The target is a PASTA domain-containing protein from Amycolatopsis mediterranei.

Target sequence: MTTVIVTAFAIGIFSRNLPPIGEQILRPMPNVVSRDAADAISELNRLGFTVSQLKQVPGPGKPGSVAVEDPSAGTMAVVGQPVTLSVFK

Starting antibody Fv, numbered sequentially along each chain: VH: QVQLQQPGAEVVKPGASVRLSCKASGYTFTSFIINWVKQRPGQGLEWIGNILPLVSHANHNEKFKSKATLTADTSSSTAYMQLSSLTSDDSAVYYCARVRVNGNEFAYWGQGTTLTVSS VL: DVQMTQSPASLSVSVGETVTITCRASENVNRNVAWYQQKQGKSPQLLVYAASNLAAGVPSRFSGSGSGTQYSLKINSLQSEDFGSYYCQHTFRLPPTFGSGTKLEIK

In silico complex, binder last:
């Protein structure tokens, strides 16, 4: 698991204006699209993400599988932000 | 208006099991996580676990993993928590709570069920 | 697990005073901190989410602040209806643990 601490730096004219070390913890969103939703939720929880909402959507995928994840797969997501999965009907 | 309705009180004997209910209304029951919280008399709040009703996916606080079983009945929009092998330590108020839209915070709370375990 | 250390445990104040309650997380929780009010015999109610956002219907005399491991709830110009207990909680990851609470008593 890769954890990234976002640090913001400003290079001033060498004064005490350096920004404080950032406190954001970021992780890449795993790709759980097309997986069984319960399995996807377990994997996300294991990686420190909490799935707070589910949506049901129509479409061609297997019922109960993930159609969309928000935040999108591969994005650097803030750990602690809510995750929503859209699940095929 | 989101509502979570819980019975006010339950009285049970030591060693028994009980199933506490949380009936939801005013929103799409299957779409939101439901949390369960314990509060012993004069004490603070403890998270027991949660459930996503659409897929019956539950998480438990490790402390409660063998004590509590979380289920949901989507046809009645009701979440349940079964507590087993009851002792006096299980006497408490039990709350269900729903998360905020686009958040993990507990925005809507049931009125709580007071469970009394007595011989 | 993340521990939330809340202080003070209790506080007696007069109407019109300003109160600050603090909560320290055992690790950086990325501002995933909520505050709840619980009046005697009632369910908790969400006051603040994401460290500083007021929940709907919460009076503007309440404010939350903090980042990293240090968080605070401030009540300006205390009103008699503010009596009760207050709890911080992190929602950073499972399990979402609570602080031990602060009992606010009105003189």
């Amino acid at each position: 698991m890769t954890t990234v601490i976002v640090t913001a730096f400003a290079i001033g004219i060498f004064s005490r204006n350096l920004p404080p070390i950032g406190e954001q913890i970021l992780r890449p969103m795993p790709n759980v699209v097309s997986r069984d939703a319960a399995d996807a939720i377990s994997e996300l929880n294991r990686l420190g993400f909490t799935v707070s909402q589910l949506k049901q959507v129509p479409g061609p995928g297997k019922p109960g599988s993930v159609a969309v994840e928000d935040p999108s797969a591969g994005t650097m997501a803030v750990v602690g932000q809510p995750v929503t999965l859209s699940v095929f009907k | 208006q989101v509502q979570l309705q819980q019975p006010g009180a339950e009285v049970v004997k030591p060693g028994a099991s009980v199933r506490l209910s949380c009936k939801a209304s005013g929103y799409t029951f299957t779409s939101f996580i439901i949390n369960w919280v314990k509060q012993r008399p004069g004490q603070g709040l403890e998270w027991i676990g949660n459930i996503l009703p659409l897929v019956s996916h539950a998480n438990h606080n490790e402390k409660f993993k063998s004590k509590a079983t979380l289920t949901a009945d989507t046809s009645s929009s009701t979440a349940y928590m079964q507590l087993s092998s009851l002792t006096s330590d299980d006497s408490a108020v039990y709350y269900c709570a729903r998360v905020r839209v686009n958040g993990n915070e507990f925005a809507y709370w049931g009125q709580g069920t007071t469970l009394t375990v007595s011989s | 697990d993340v521990q939330m250390t809340q202080s003070p445990a209790s506080l007696s104040v007069s109407v019109g005073e300003t109160v600050t309650i603090t909560c320290r997380a055992s690790e950086n929780v990325n501002r995933n901190v909520a505050w709840y009010q619980q009046k005697q015999g009632k369910s908790p109610q969400l006051l603040v989410y994401a460290a500083s956002n007021l929940a709907a219907g919460v009076p503007s005399r309440f404010s939350g602040s903090g980042s990293g491991t240090q968080y605070s709830l401030k009540i300006n110009s205390l009103q008699s209806e503010d009596f009760g207990s207050y709890y911080c909680q992190h929602t950073f990851r499972l399990p979402p643990t609570f602080g031990s609470g602060t009992k606010l008593e009105i003189k």

All structures and binding effects here were computed rather than measured, and they could be mistaken.

## Round 1: VH H57L

Our model suggested that VH H57L greatly hindered recognition of the target. In CDR-H2, H57 had rested against target helix residues A38 and I41 and hydrogen-bonded to S42. Leucine kept only I41, and backbone hydrogen bonds to target S52 and Q53 vanished elsewhere. A flat ring may cover this helix better than a branched chain. The starting design remained the template.

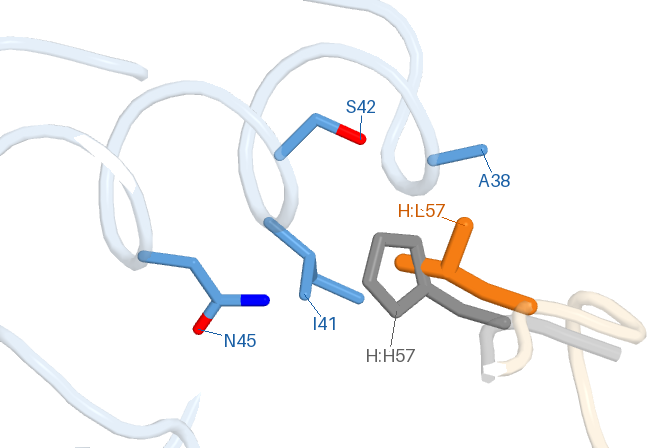
VH H57L beside target A38, I41, S42 and N45, with the old side chain gray, the new one orange and target residues blue. These views use one predicted model apiece and draw its polar contacts as dashes; the text follows the consensus of the predictions, so the two can differ.

## Round 2: VH L52Y

Next came VH L52Y, giving a predicted tighter binder than the template. Tyrosine kept leucine's contacts with target I41, V51 and L54 and added a hydrogen bond to the V51 backbone. Its ring plausibly suited the hydrophobic patch while its hydroxyl satisfied an exposed backbone group. Although VH I33 lost its backbone bond to target S52, this design became the template.

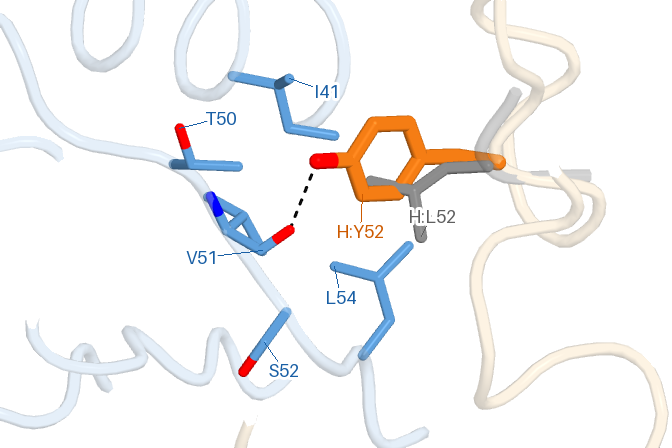
VH L52Y with target I41, T50, V51, S52 and L54.

## Round 3: VH S31T and H57F

With VH S31T and H57F in place, the target was predicted to be engaged better. In CDR-H1, T31 kept the backbone-to-backbone bond with target L54, trading serine's additional hydrogen bond for contact with target Q53. F57 gave up the bond to target S42 but lay against A38, I41 and S42, consistent with a ring suiting that helix. This round could not divide the credit, and both changes entered the template.

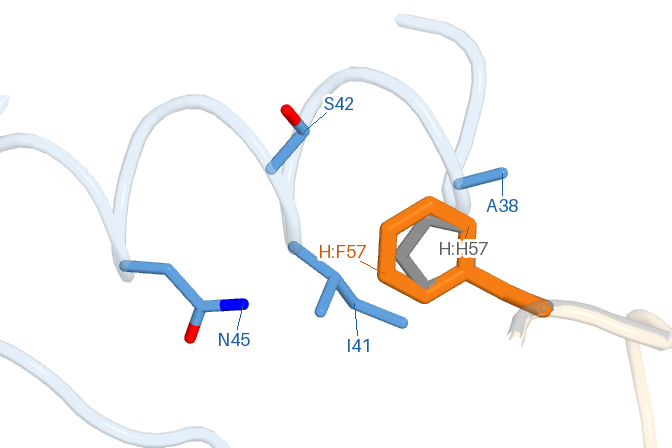
VH H57F with target A38, I41, S42 and N45.

## Round 4: VH L54A and R100G

In the VH L54A and R100G variant, the modelled interaction was greatly weakened. VH L54 had touched target L54, Q56 and V87, whereas alanine reached only Q56. R100, in CDR-H3, had merely grazed target Q53, and glycine made no lasting contact. Lost hydrophobic packing or a floppier loop could have been responsible. Neither change was kept.

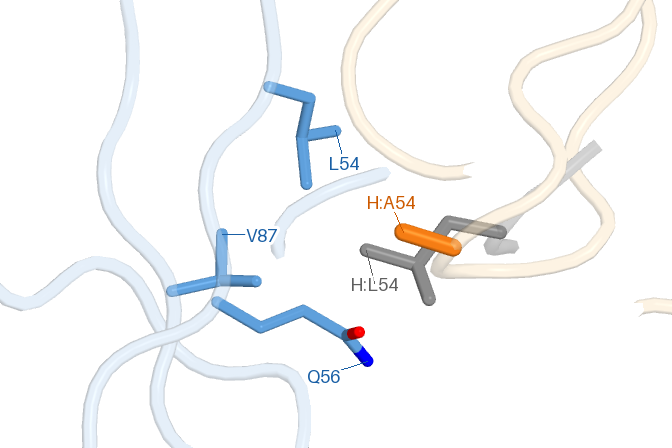
VH L54A with target L54, Q56 and V87.

## Round 5: VH T31L and V55S

With VH T31L and V55S, predicted association deteriorated sharply. T31 had contacted target Q53 and L54, and V55 had leaned on target L54. The variant could not be placed reliably on the target, so there were no new contacts to explain the loss. The template stayed.

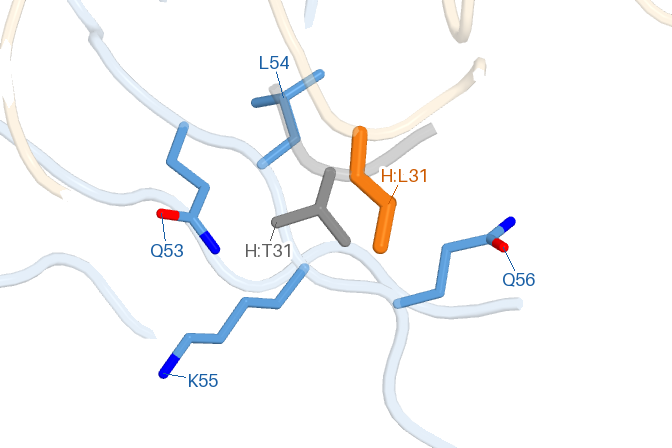
VH T31L with target Q53, L54, K55 and Q56.

## Round 6: VH L54N and V99Y

The model suggested that VH L54N with V99Y hindered recognition. N54 still touched target L54 and Q56 and hydrogen-bonded to the latter, but lost V87. Y99 pressed against target T50 and S52, where valine had only brushed S52. The new contacts may not have repaid putting a polar amide on a hydrophobic patch, though the tyrosine could also have been costly. Both were dropped.

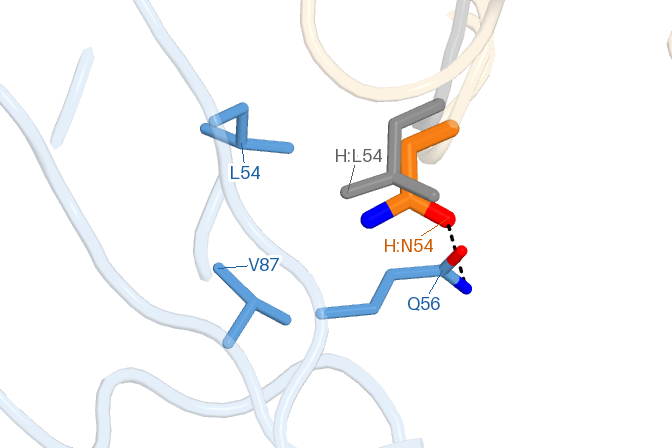
VH L54N with target L54, Q56 and V87.

## Round 7: VL N30G

VL N30G was evaluated next, and the binder was predicted to be about as tight as the template. In CDR-L1, N30 had touched target Q24 and bonded to the V79 backbone, while glycine only skimmed target E23 and I25. Neighbouring VL R31 gained contact with target P20 and a salt bridge to E23, perhaps compensating. The template kept N30.

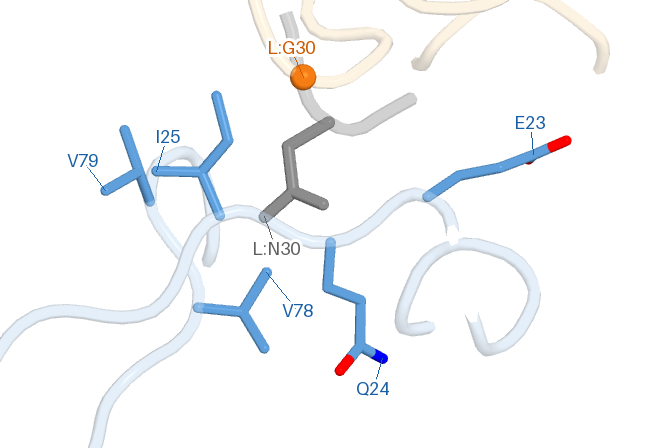
VL N30G with target E23, Q24, I25, V78 and V79.

## Round 8: VH V101T and VL F92I

With VH V101T and VL F92I in place, predicted engagement matched the template's. Either residue at VH 101 hardly reached target Q53. In CDR-L3, isoleucine kept phenylalanine's contact with target V79 but lost I25, suggesting that the latter mattered little. Neither change was adopted.

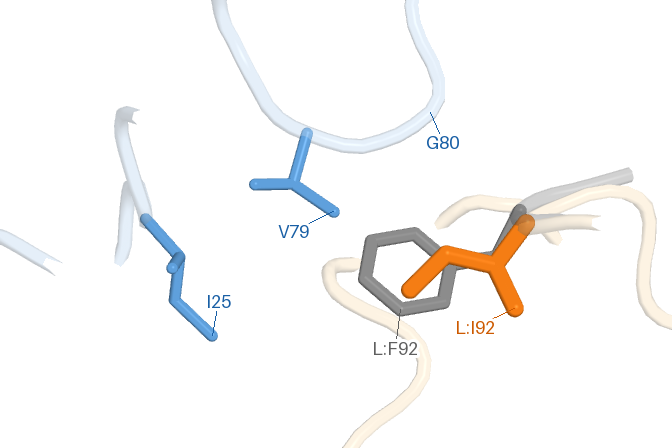
VL F92I with target I25, V79 and G80.

## Round 9: VH F57W and V99S

In the VH F57W and V99S variant, the computed interaction was weakened. Tryptophan covered the same target residues as phenylalanine, A38, I41 and S42, and S99 grazed target S52 as valine had. VH N104 lost contact with S52, but that also happened in the neutral round 8, so the contacts left the decline unexplained. The template was unchanged.

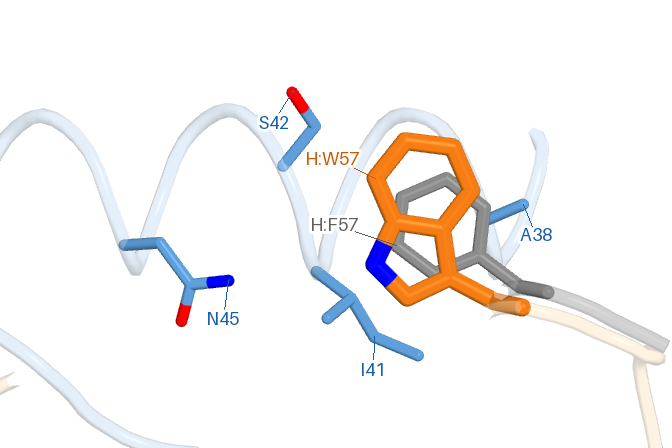
VH F57W with target A38, I41, S42 and N45.

## Round 10: VH Y52W and L54F

With VH Y52W and L54F, modelled association fell steeply. W52 spread onto target S52 and Q53 but lacked tyrosine's bond to the V51 backbone, while F54 kept leucine's partners. VH I33 lost target S52, and VH N102 lost its bond to target Q53. Two enlarged side chains may have crowded the strand, and both were discarded.

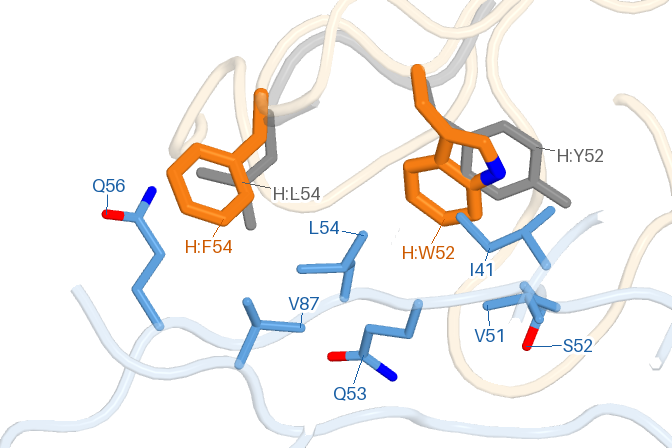
VH Y52W and L54F with target I41, V51, S52, Q53, L54, Q56 and V87.

## Round 11: VH T30V and L54Y

Our model suggested that VH T30V with L54Y impaired recognition. V30 settled against target Q56, which threonine had scarcely reached. Y54 kept target Q56 and V87 and bonded to the F88 backbone, but lost target L54. Every replacement of VH L54 had fared worse, hinting that leucine's size and shape fitted best, although each came with a second change. The template stood.

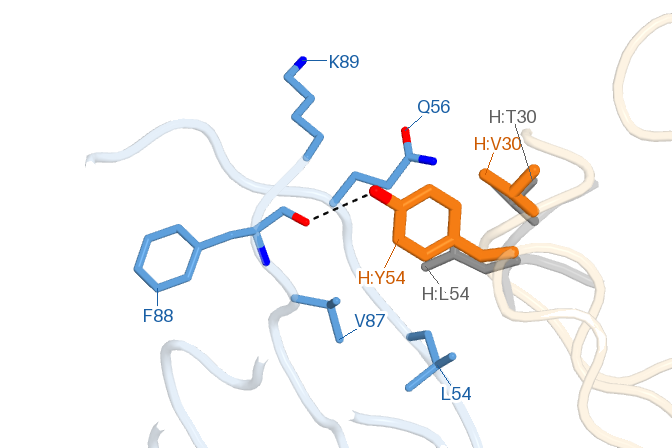
VH L54Y and T30V with target L54, Q56, V87, F88 and K89.

## Round 12: VH T31V

VH T31V gave a binder predicted to hold about as tightly as the template. Valine, similar in shape to threonine, preserved both the contact with target Q53 and the backbone bond with target L54. The hydroxyl thus appeared dispensable, but T31 stayed.

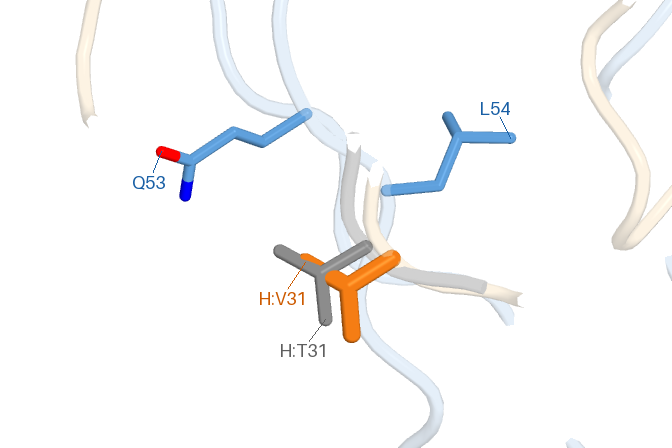
VH T31V with target Q53 and L54.

## Round 13: VL F92L and R93K

With VL F92L and R93K in place, the target was engaged about equally well in the model. Leucine retained target V79 and let go of I25, as isoleucine had. Lysine, like arginine, sat at the fringe of target T50 and kept the positive charge. Neither was carried forward.

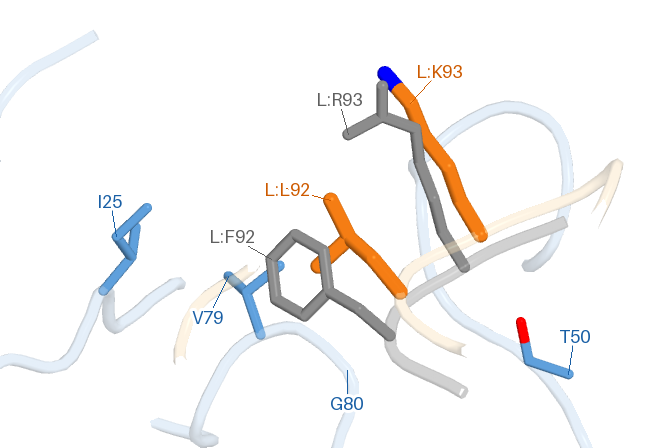
VL F92L and R93K with target I25, T50, V79 and G80.

## Round 14: VL R31K and F92Y

In the VL R31K and F92Y variant, the predicted interaction was preserved. Neither residue at VL 31 held a lasting target contact, and Y92 touched target V79 but not I25. Position 92 again looked tolerant, and the template remained as it was.

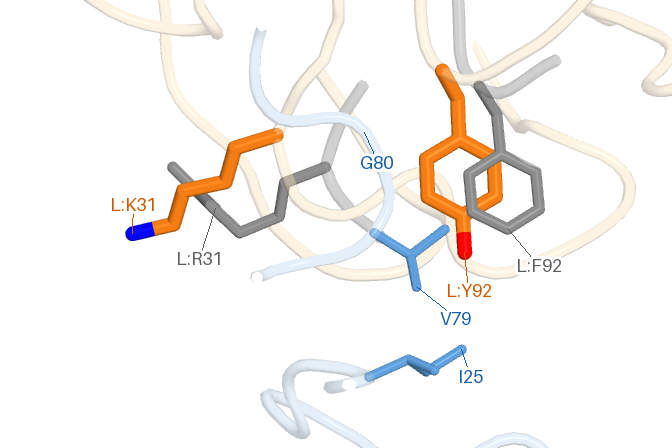
VL F92Y and R31K with target I25, V79 and G80.

## Round 15: VH I33A and VL F92T

With VH I33A and VL F92T, predicted association improved. Alanine gave up isoleucine's contact with target S52, and T92 only brushed target G48, V79 and G80 where phenylalanine had rested on I25 and V79. VL R93 gained target G48, while CDR-H3 lost contacts with target S52 and Q53. Smaller side chains may have let the Fv settle differently, but the contacts did not explain the gain. Both changes joined the template.

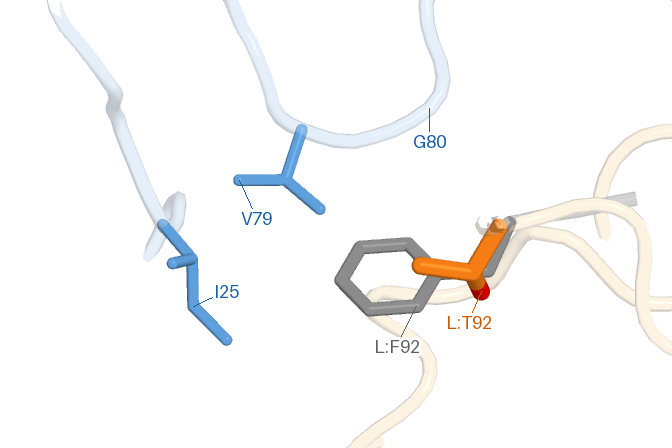
VL F92T with target I25, V79 and G80.

## Round 16: VH T30I

The model suggested that VH T30I left recognition essentially unaffected. Isoleucine lay against target Q56, whereas threonine had only skirted target L54 and Q56. Extra hydrophobic bulk against a polar side chain apparently added little, and T30 was retained.

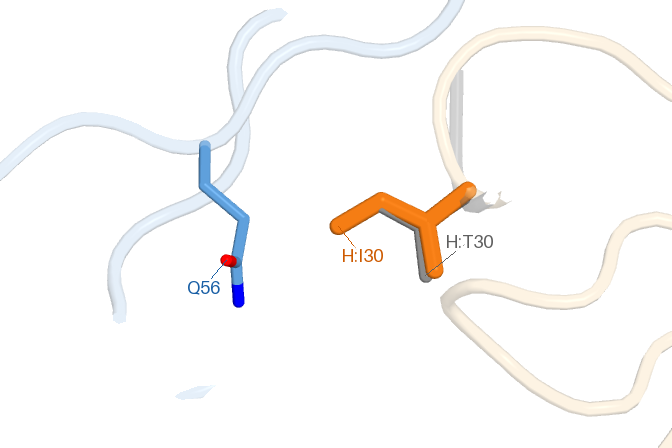
VH T30I with target Q56.

## Round 17: VH T31S

The reversion VH T31S yielded a binder predicted to be about as tight as the template. Serine lost target Q53, kept the backbone pairing with target L54 and regained its additional bond there. This pointed to H57F as the likelier source of round 3's gain, although the template had since changed. T31 stayed.

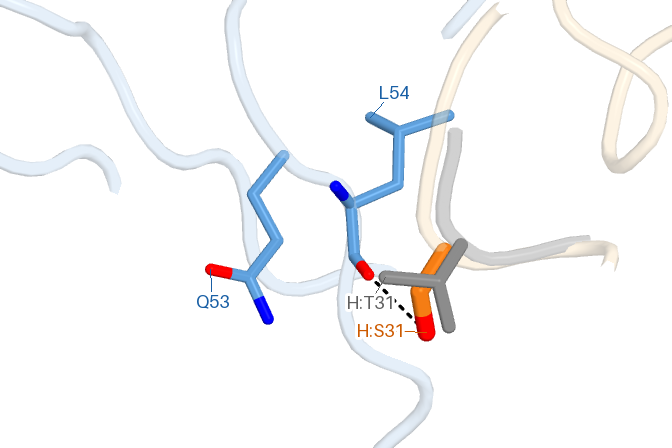
VH T31S with target Q53 and L54.

## The resulting design

The best design came from round 15 and carried VH S31T, I33A, L52Y and H57F plus VL F92T. It was predicted to bind far better than the start, with a confidently modelled interface.

Final sequence: VH: QVQLQQPGAEVVKPGASVRLSCKASGYTFTTFAINWVKQRPGQGLEWIGNIYPLVSFANHNEKFKSKATLTADTSSSTAYMQLSSLTSDDSAVYYCARVRVNGNEFAYWGQGTTLTVSS VL: DVQMTQSPASLSVSVGETVTITCRASENVNRNVAWYQQKQGKSPQLLVYAASNLAAGVPSRFSGSGSGTQYSLKINSLQSEDFGSYYCQHTTRLPPTFGSGTKLEIK

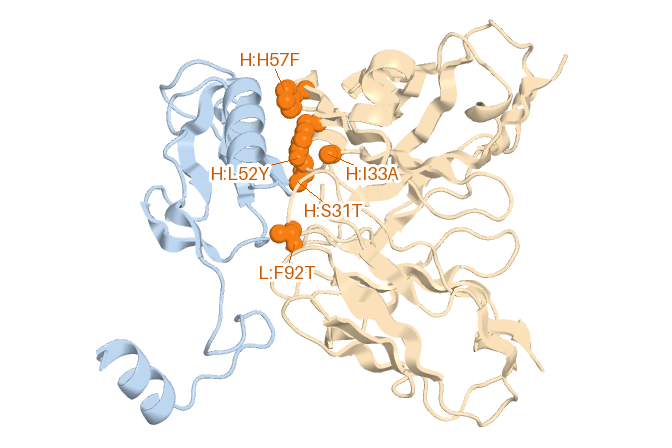
The whole final complex, with the target pale blue, the binder pale orange and side chains that differ from the start as orange spheres.

## What this target wants

The predictions favored an interface built around CDR-H2. They preferred tyrosine at VH 52, covering target I41, V51 and L54 and bonding to the V51 backbone, leucine at VH 54 against target L54, Q56 and V87, and phenylalanine at VH 57 on the target helix. VH 31 paired with the target L54 backbone and accepted serine, threonine or valine.

Around this core, VH N59 bonded to target N45, and VL N30 and N32 bonded to the target V79 backbone, though N30 proved replaceable. VH 30 and VL 92 were tolerant, and small residues at VH 33 and VL 92 were favored as a pair.

The clearest thing to avoid was leucine at VH 57. The predictions also disfavored tryptophan at VH 52 or 57, replacing VH L54, and combining VH L31 with S55, though all of those verdicts came from paired changes. Extra contacts alone did not reliably improve predicted binding.